# A nanobody against a Thioglobus peptidase M23 domain

This site posed a problem of mixed chemistry: its short strands and loops set hydrophobic side chains next to lysines, serines and a glutamate. A binder had to cover the greasy surface without stranding polar groups away from water. The target was a peptidase M23 domain-containing protein from uncultured Candidatus Thioglobus sp., possibly just one domain of it. All structures and binding effects here were computed, and none was tested by experiment.

Target sequence: MSGKIVKNFSKNHLGLTFKTQSGQSVRAIRDGKVVYSGDKMKSHGKMIIIKHPLGFYSSYTQNQILKVTDGDEVSKGQIIAVTGKTPFYFEMKKFSSPINPLKYLK

Starting nanobody: QVQLQESGGGLVQPGGSLRLSCAASGFTVETSVMGWFRQAPGKEREFVAASLSLIRDTNYADSVKGRFTISTDNAKNTVYLQMNSLNSGDTAVYYCAAVENIWVNWYDPDKYDYWGQGTQVTVSS

This is the structural model for those sequences.
């Protein structure tokens, strides 16, 4: 995901909030498998969760359009969603613990 | 208002099985981390199992892997713990717990916002 980070990972903010405009492309950070694409979590809006090797998950939230569905295989850099008016929010976890995504964005 | 109500505890012989149920209201099980914890007399509350149905992810304590299965019925807003091959070390009060923030440490009881009152499981000959 490109864009300026306006709120960093902390104990009270378990992800990264980006300054985004509506219509920006959202890209997978790594190869993986889509385990969820939908809007059932109201606080996260339209979201995608991707499972990666070694127990990692990435979460792409507050999107306007989702371009992938459950079970899809994705490649690093593949467009998976389009941003909306709500600032894009990105989370990661390793196994059962949230982690700071900055180490894993390149 | 949130409620978690456990049922299905009881007395069972070693090697036996029990199925615990936890009916939830006031929040959605499918989008929450649902956990089972247990506490034996004189011991701290310990993690047993947790799941997030939304992404089909489950975690188990090493002491119960292969014997216990956590599952959900999203239509009934209910989580279950199937306990097989029970032994005396499994005797405890079992608690159902939940948290709607799915990006927390699932093993840590302090991260769960909602708790049931517990159901006693006793394994004795």
């Amino acid at each position: 995901m490109s864009g300026k980070i306006v709120k960093n990972f902390s104990k009270n903010h378990l992800g990264l909030t980006f300054k985004t405009q509506s219509g920006q492309s959202v890209r997978a950070i790594r190869d993986g498998k889509v385990v969820y694409s939908g809007d059932k979590m109201k606080s996260h809006g339209k979201m995608i969760i991707i499972k990666h090797p070694l127990g990692f998950y990435s979460s792409y939230t507050q999107n306007q359009i989702l371009k992938v569905t459950d079970g899809d295989e994705v490649s690093k850099g593949q467009i998976i969603a389009v941003t909306g008016k709500t600032p894009f929010y990105f989370e990661m976890k390793k196994f059962s613990s949230p982690i700071n995504p900055l180490k894993y964005l390149k | 208002q949130v409620q978690l109500q456990e049922s299905g505890g009881g007395l069972v012989q070693p090697g036996g099985s029990l199925r615990l149920s936890c009916a939830a209201s006031g929040f959605t099980v499918e989008t929450s981390v649902m956990g089972w914890f247990r506490q034996a007399p004189g011991k701290e509350r310990e993690f047993v199992a947790a799941s997030l149905s939304l992404i089909r992810d489950t975690n188990y304590a090493d002491s119960v892997k292969g014997r216990f299965t956590i599952s959900t019925d999203n239509a009934k807003n209910t989580v279950y713990l199937q306990m097989n091959s029970l032994n005396s070390g499994d005797t405890a009060v079992y608690y159902c717990a939940a948290v709607e923030n799915i990006w927390v440490n699932w093993y840590d009881p302090d991260k769960y916002d909602y708790w049931g009152q517990g159901t006693q499981v006793t394994v004795s000959s």

Residues are numbered sequentially along each chain, without an antibody numbering scheme. The starting nanobody served as the current lead until a mutant outranked it.

## The edge around Ser96

The first substitution was Asn105 to Asp in the binder's CDR3, where Asn had only grazed target Ser96, Ser97 and Pro98. Predicted binding was unchanged. Asp stayed equally peripheral, although binder Trp106 gained a backbone hydrogen bond with Ser96. These uncharged target residues offered no obvious partner for a carboxylate.

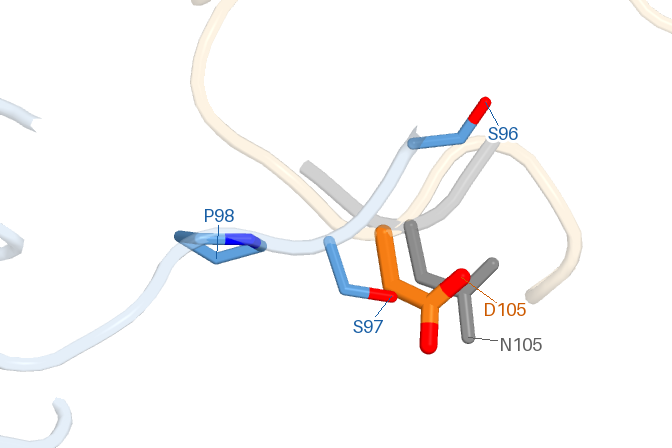
Binder Asn105 to Asp beside target Ser96, Ser97 and Pro98, with the old side chain gray, the new one orange and target residues blue. These views use one predicted model apiece and draw its polar contacts as dashes; the text follows the consensus of the predictions, so the two can differ.

In CDR2, Asn59 to Gln lengthened a side chain that hydrogen-bonded to target Ser96. The substitution was predicted to be neutral. Gln lost the bond and only brushed the serine, suggesting that this bond contributed little.

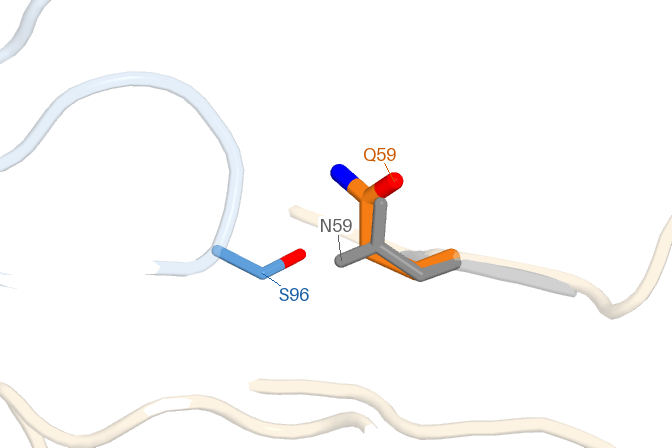
Binder Asn59 to Gln near target Ser96.

Asn59 to Ser shortened the same hydrogen-bonding side chain. This mutant ranked level with the current lead. Ser also lost the bond to target Ser96, while the backbone bond from binder Trp106 appeared. An exposed hydrogen bond often gains little over bonding to water, which could explain both results at this position.

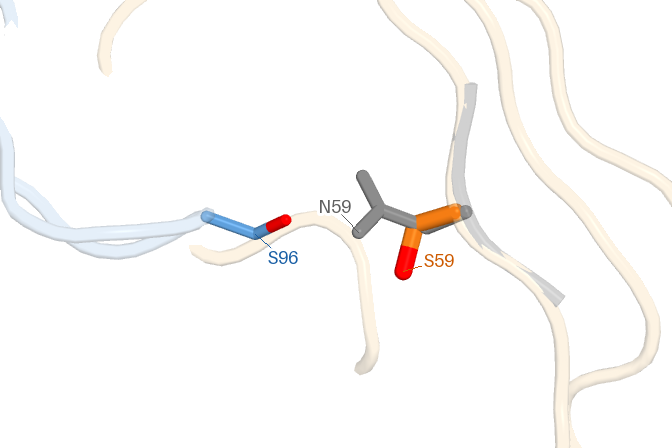
Binder Asn59 to Ser near target Ser96.

Asn105 to Ala removed the amide that skimmed target Ser96, Ser97 and Pro98. By the model, the mutant was about as likely to bind as before. Ala kept the faint contacts, and binder Trp106 gained its backbone bond to Ser96 while Tyr107 stopped resting against that residue. The amide appeared dispensable.

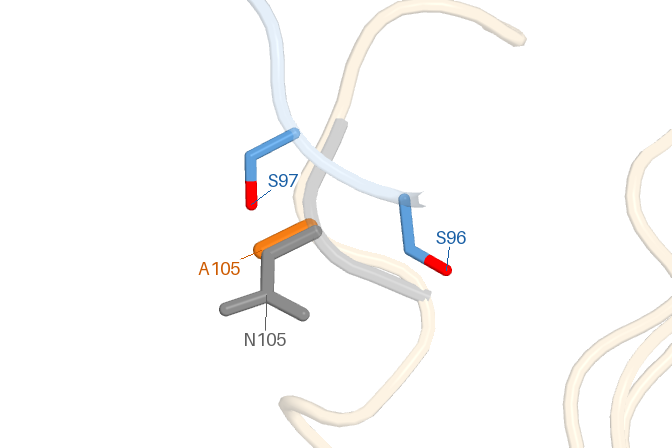
Binder Asn105 to Ala beside target Ser96 and Ser97.

Asp57 to Ser took a charge out of CDR2, where Asp lay in marginal contact with target Tyr57 and Lys93. Predicted binding held steady. Ser retained only a light touch on the tyrosine, and the loosely engaged Asp had probably offered little to lose in this design.

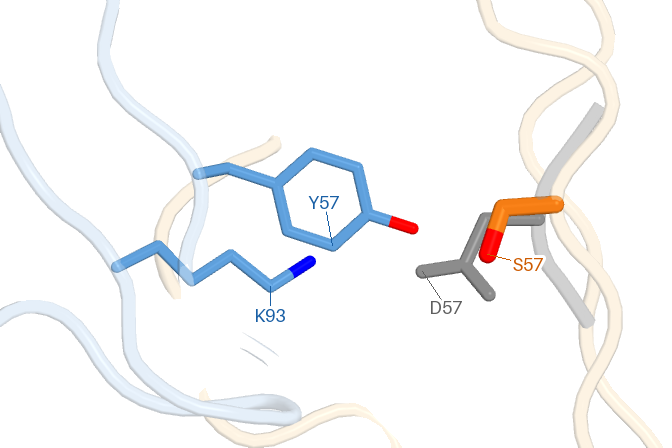
Binder Asp57 to Ser near target Tyr57 and Lys93.

Tyr107 to Phe removed the hydroxyl from a CDR3 ring that leaned against target Ser96. The ranking hardly moved. Phe made weaker contact with the serine, so that packing seemed to matter little. None of these substitutions was kept.

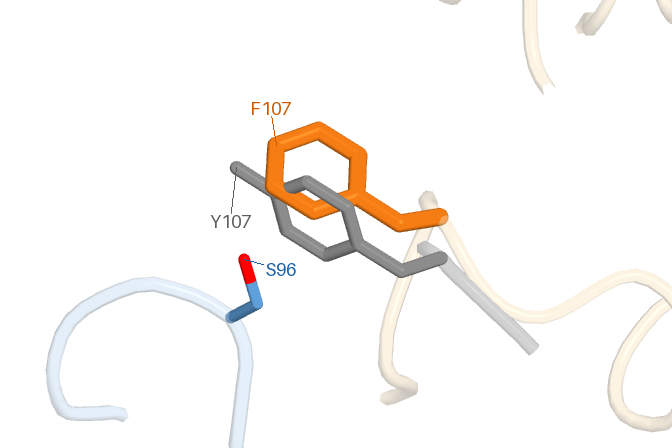
Binder Tyr107 to Phe near target Ser96.

## The Lys40 and Met41 loop

Thr31 to Asp put a charge on a CDR1 residue that nestled against target Lys40 and Met41. The mutant ranked lower. Asp only grazed Lys40 and formed no salt bridge. Binder Glu30 and Leu54 lost their packing against that lysine, as did Trp103 against target Tyr57. New contacts from binder Asp57 to Tyr57 and from Trp106 to the Ser96 backbone did not compensate. Thr probably suited the methionine and the hydrocarbon stem of the lysine better than a strongly hydrated carboxylate did.

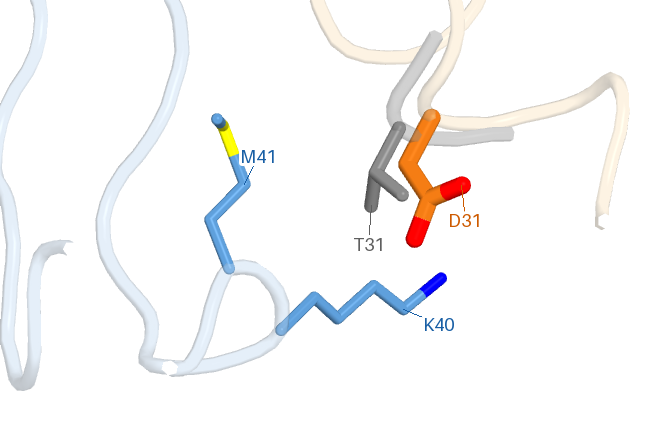
Binder Thr31 to Asp beside target Lys40 and Met41.

Glu100 to Ile placed a hydrophobic group in CDR3, where Glu had made glancing contact with target Met41. The predicted effect was neutral. Ile found no lasting contact, apparently lying too far from the methionine to cover it. The starting design remained the current lead.

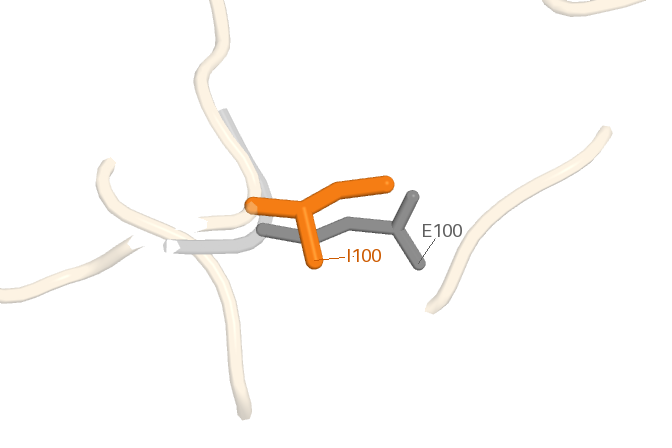
Binder Glu100 to Ile, with no target residue close enough to be drawn.

## The strand surface and its neighbors

Trp103 to Phe shrank the CDR3 ring that lay against target Ile49, Tyr57, Ser59, Glu91, Met92 and Lys93 and hydrogen-bonded to Glu91. Predicted binding was greatly improved, and this mutant became the current lead.

Phe reached the same residues without the hydrogen bond. Binder Asp57 now lay against target Tyr57 and formed a salt bridge with Lys93, and Trp106 made its backbone bond to Ser96, although Leu54 eased away from Lys40. The smaller ring may have let the neighboring loops seat more closely, which would outweigh the lost bond.

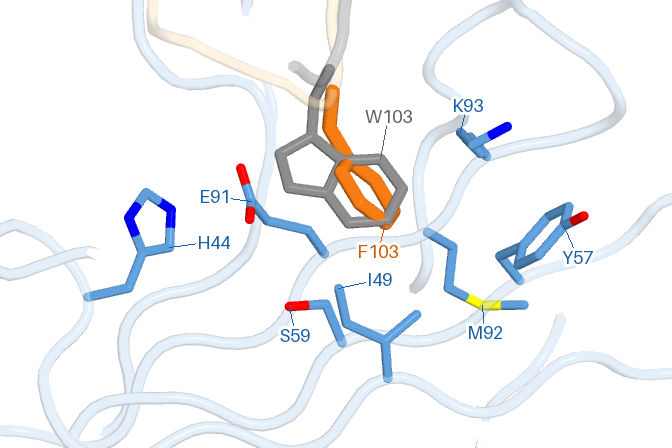
Binder Trp103 to Phe among target His44, Ile49, Tyr57, Ser59, Glu91, Met92 and Lys93.

Asp57 to Arg reversed the charge of the binder residue now touching target Tyr57 and paired with Lys93. The mutant ranked far lower. Arg contacted target Tyr57 and Phe95 and hydrogen-bonded to Ser96, while binder Ile102 and Trp106 picked up contacts with Lys93. However, the salt bridge was gone, binder Phe103 lost target Tyr57 and Met92, and Glu30 lost its packing against Lys40. A long cation beside Lys93 probably both removed an attraction and unsettled the central ring.

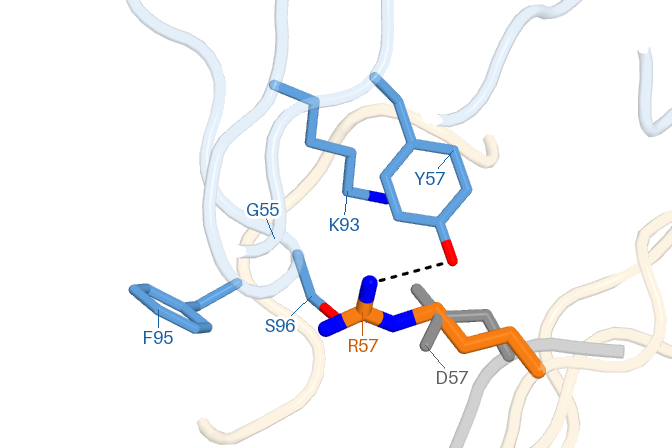
Binder Asp57 to Arg near target Tyr57, Lys93, Phe95 and Ser96.

Asn105 to Asp was tried again with Phe103 in place, where Asn still skimmed target Ser96, Ser97 and Pro98. Predicted binding was unchanged. Asp made the same faint contacts, consistent with a position left mostly in solvent.

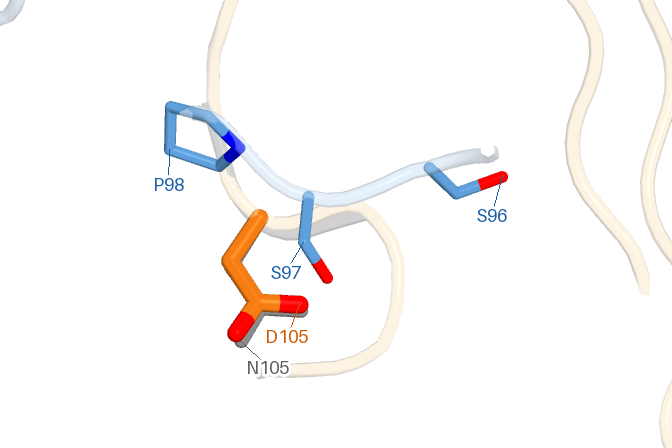
Binder Asn105 to Asp beside target Ser96, Ser97 and Pro98.

Asp57 to Ser was also repeated, this time replacing an Asp that rested on target Tyr57 and bridged to Lys93. It was predicted to be strongly deleterious. Ser scarcely reached the tyrosine and could not form the salt bridge, and binder Phe103 lost its own contact with Tyr57. A substitution tolerated alongside Trp103 was thus costly alongside Phe103, probably because Asp57 had become properly engaged.

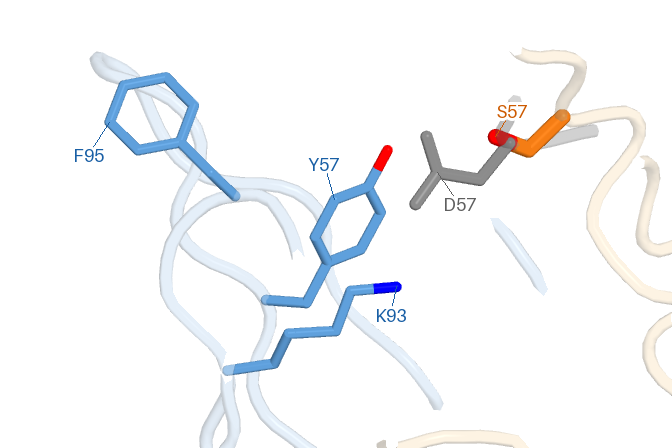
Binder Asp57 to Ser near target Tyr57, Lys93 and Phe95.

## Along CDR3

Ile102 to Leu moved the branch point of a side chain that sat against target Met41. The mutant was more likely to bind, by the model, and became the current lead. Leu reached both Met41 and Met47, and binder Phe103 added contact with target Ser58, though Leu54 lost Met41. Branching farther from the backbone apparently fitted the flexible methionines better at no change in size.

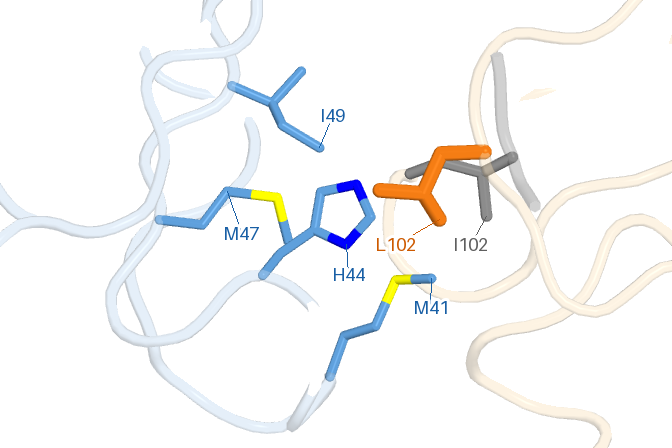
Binder Ile102 to Leu among target Met41, His44, Met47 and Ile49.

Phe103 to Trp restored the original ring where Phe now contacted target Tyr57, Ser58, Ser59, Glu91, Met92 and Lys93. Predicted binding was sharply reduced. Trp recovered the hydrogen bond to Glu91 and touched Ile49 and Pro98, but gave up Tyr57, Ser58 and Met92. The larger ring seemed unable to settle in the same place, even with Leu102 beside it.

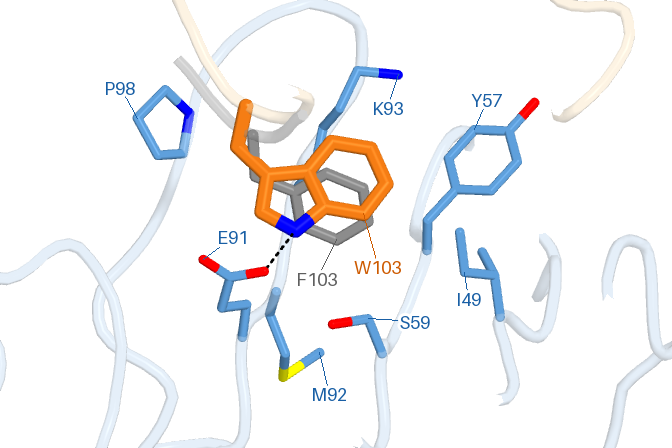
Binder Phe103 to Trp among target Ile49, Tyr57, Ser59, Glu91, Met92, Lys93 and Pro98.

Lys111 to Ser altered a CDR3 residue with no persistent target contact. This mutant ranked higher and was carried forward as the current lead. Ser made no lasting contact either, though binder Phe103 regained target Ile49. The contacts did not clearly explain the gain. An indirect effect on loop shape was possible, as was weaker repulsion from the lysine-rich target.

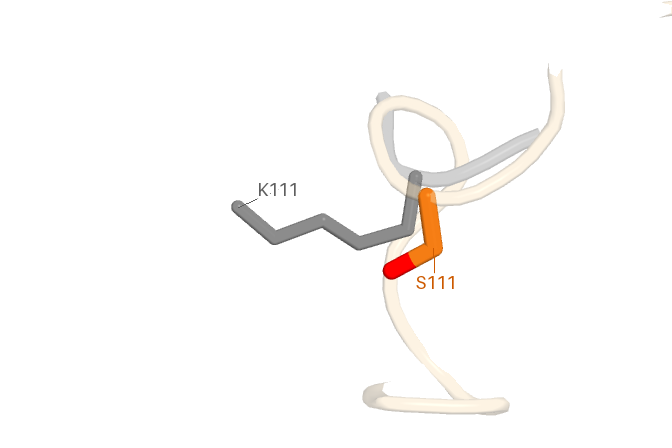
Binder Lys111 to Ser, with no target residue close enough to be drawn.

Phe103 to Tyr added a hydroxyl to the ring lying against target Ile49, Tyr57, Ser58, Ser59, Glu91, Met92 and Lys93. The substitution was predicted to be deleterious. Tyr hydrogen-bonded to Ser59 and reached Pro98 but left Ile49, Tyr57 and Ser58, while binder Leu102 gained target His44. As with Trp, a larger ring with a polar group appeared to buy its hydrogen bond at the expense of fit.

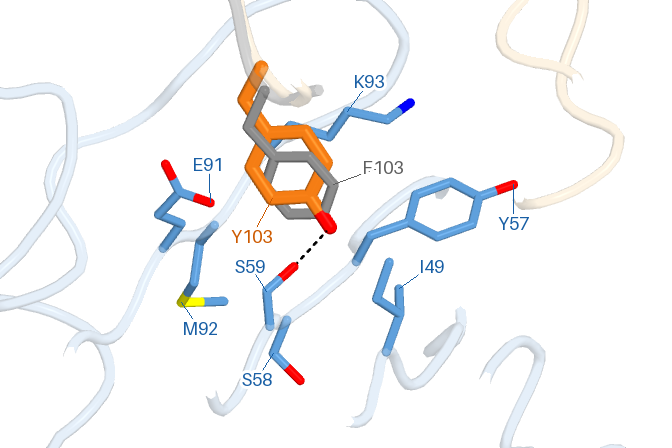
Binder Phe103 to Tyr among target Ile49, Tyr57, Ser58, Ser59, Glu91, Met92 and Lys93.

## CDR2 beside Val35 and Tyr36

Arg56 to Tyr replaced a binder residue that only brushed target Val35. The mutant ranked about equal to the current lead and was not kept. Tyr made no stable contact, suggesting that this position faced mostly away from the target.

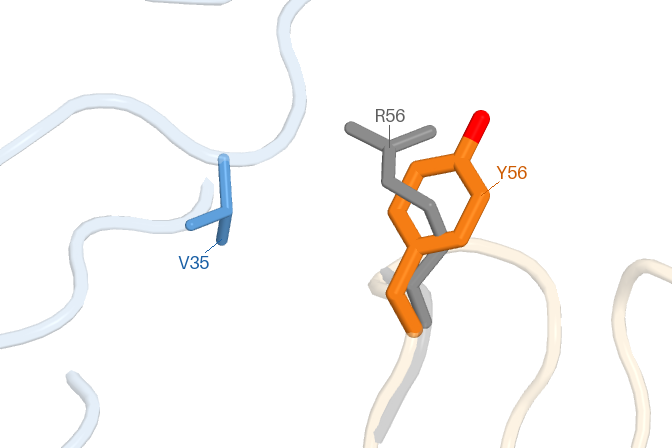
Binder Arg56 to Tyr near target Val35.

Leu54 to Tyr enlarged a side chain that fitted against target Tyr36 and Lys40. By the model, the mutant was much less likely to bind. Tyr kept Tyr36 and hydrogen-bonded to target Asp70, and binder Leu102 gained Ile49 and Lys93. But position 54 and binder Thr31 both lost contact with Lys40, the salt bridge from Glu30 to that lysine broke, and binder Ile55 lost Ile49. The long, rigid ring probably displaced the binder from the Lys40 loop.

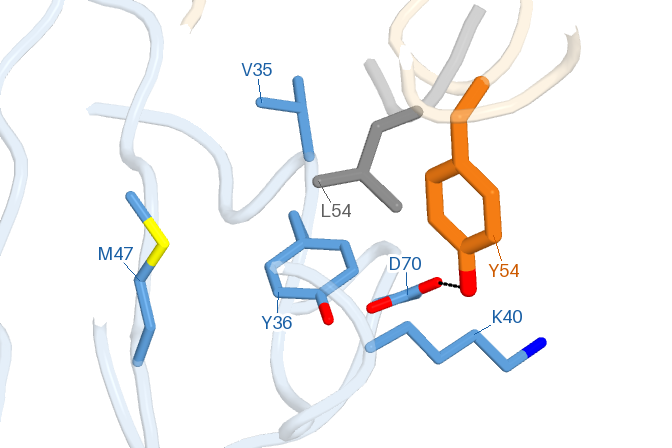
Binder Leu54 to Tyr near target Val35, Tyr36, Lys40, Met47 and Asp70.

## The assembled interface

The best design carried Trp103 to Phe, Ile102 to Leu and Lys111 to Ser. It ranked far higher than the starting nanobody, and its interface was predicted with confidence.

Final nanobody: QVQLQESGGGLVQPGGSLRLSCAASGFTVETSVMGWFRQAPGKEREFVAASLSLIRDTNYADSVKGRFTISTDNAKNTVYLQMNSLNSGDTAVYYCAAVENLFVNWYDPDSYDYWGQGTQVTVSS

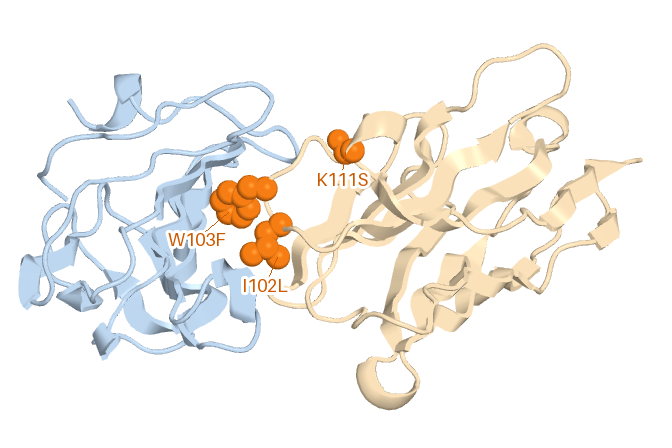
The final complex, with the target pale blue, the binder pale orange and the side chains that differ from the start as orange spheres.

The predictions favored a compact, nonpolar aromatic ring at binder position 103, set against target Ile49, Tyr57 to Ser59 and Glu91 to Lys93. Aliphatic side chains surrounded it. Leu102 covered target Met41 and Met47, and Leu54 met Tyr36 and Lys40. Binder Ile55 lay against target Val35, Ile49 and Tyr57, and Val104 against Leu14, though neither was varied.

Binder acids paired with the flanking target lysines. Asp57 bridged to Lys93 and was strongly preferred once Phe103 was present, while the untested Glu30 bridged to Lys40, with uncharged Thr31 alongside. Away from the contact surface, the model preferred Ser to Lys at binder position 111. Binder positions 56, 59, 100, 105 and 107 tolerated the substitutions tried.

The changes to avoid, by these predictions, were Trp or Tyr at 103, Tyr at 54, Asp at 31, and loss or reversal of the engaged charge at 57. Above all, the model favored close packing and intact salt bridges over extra hydrogen bonds from bulkier side chains.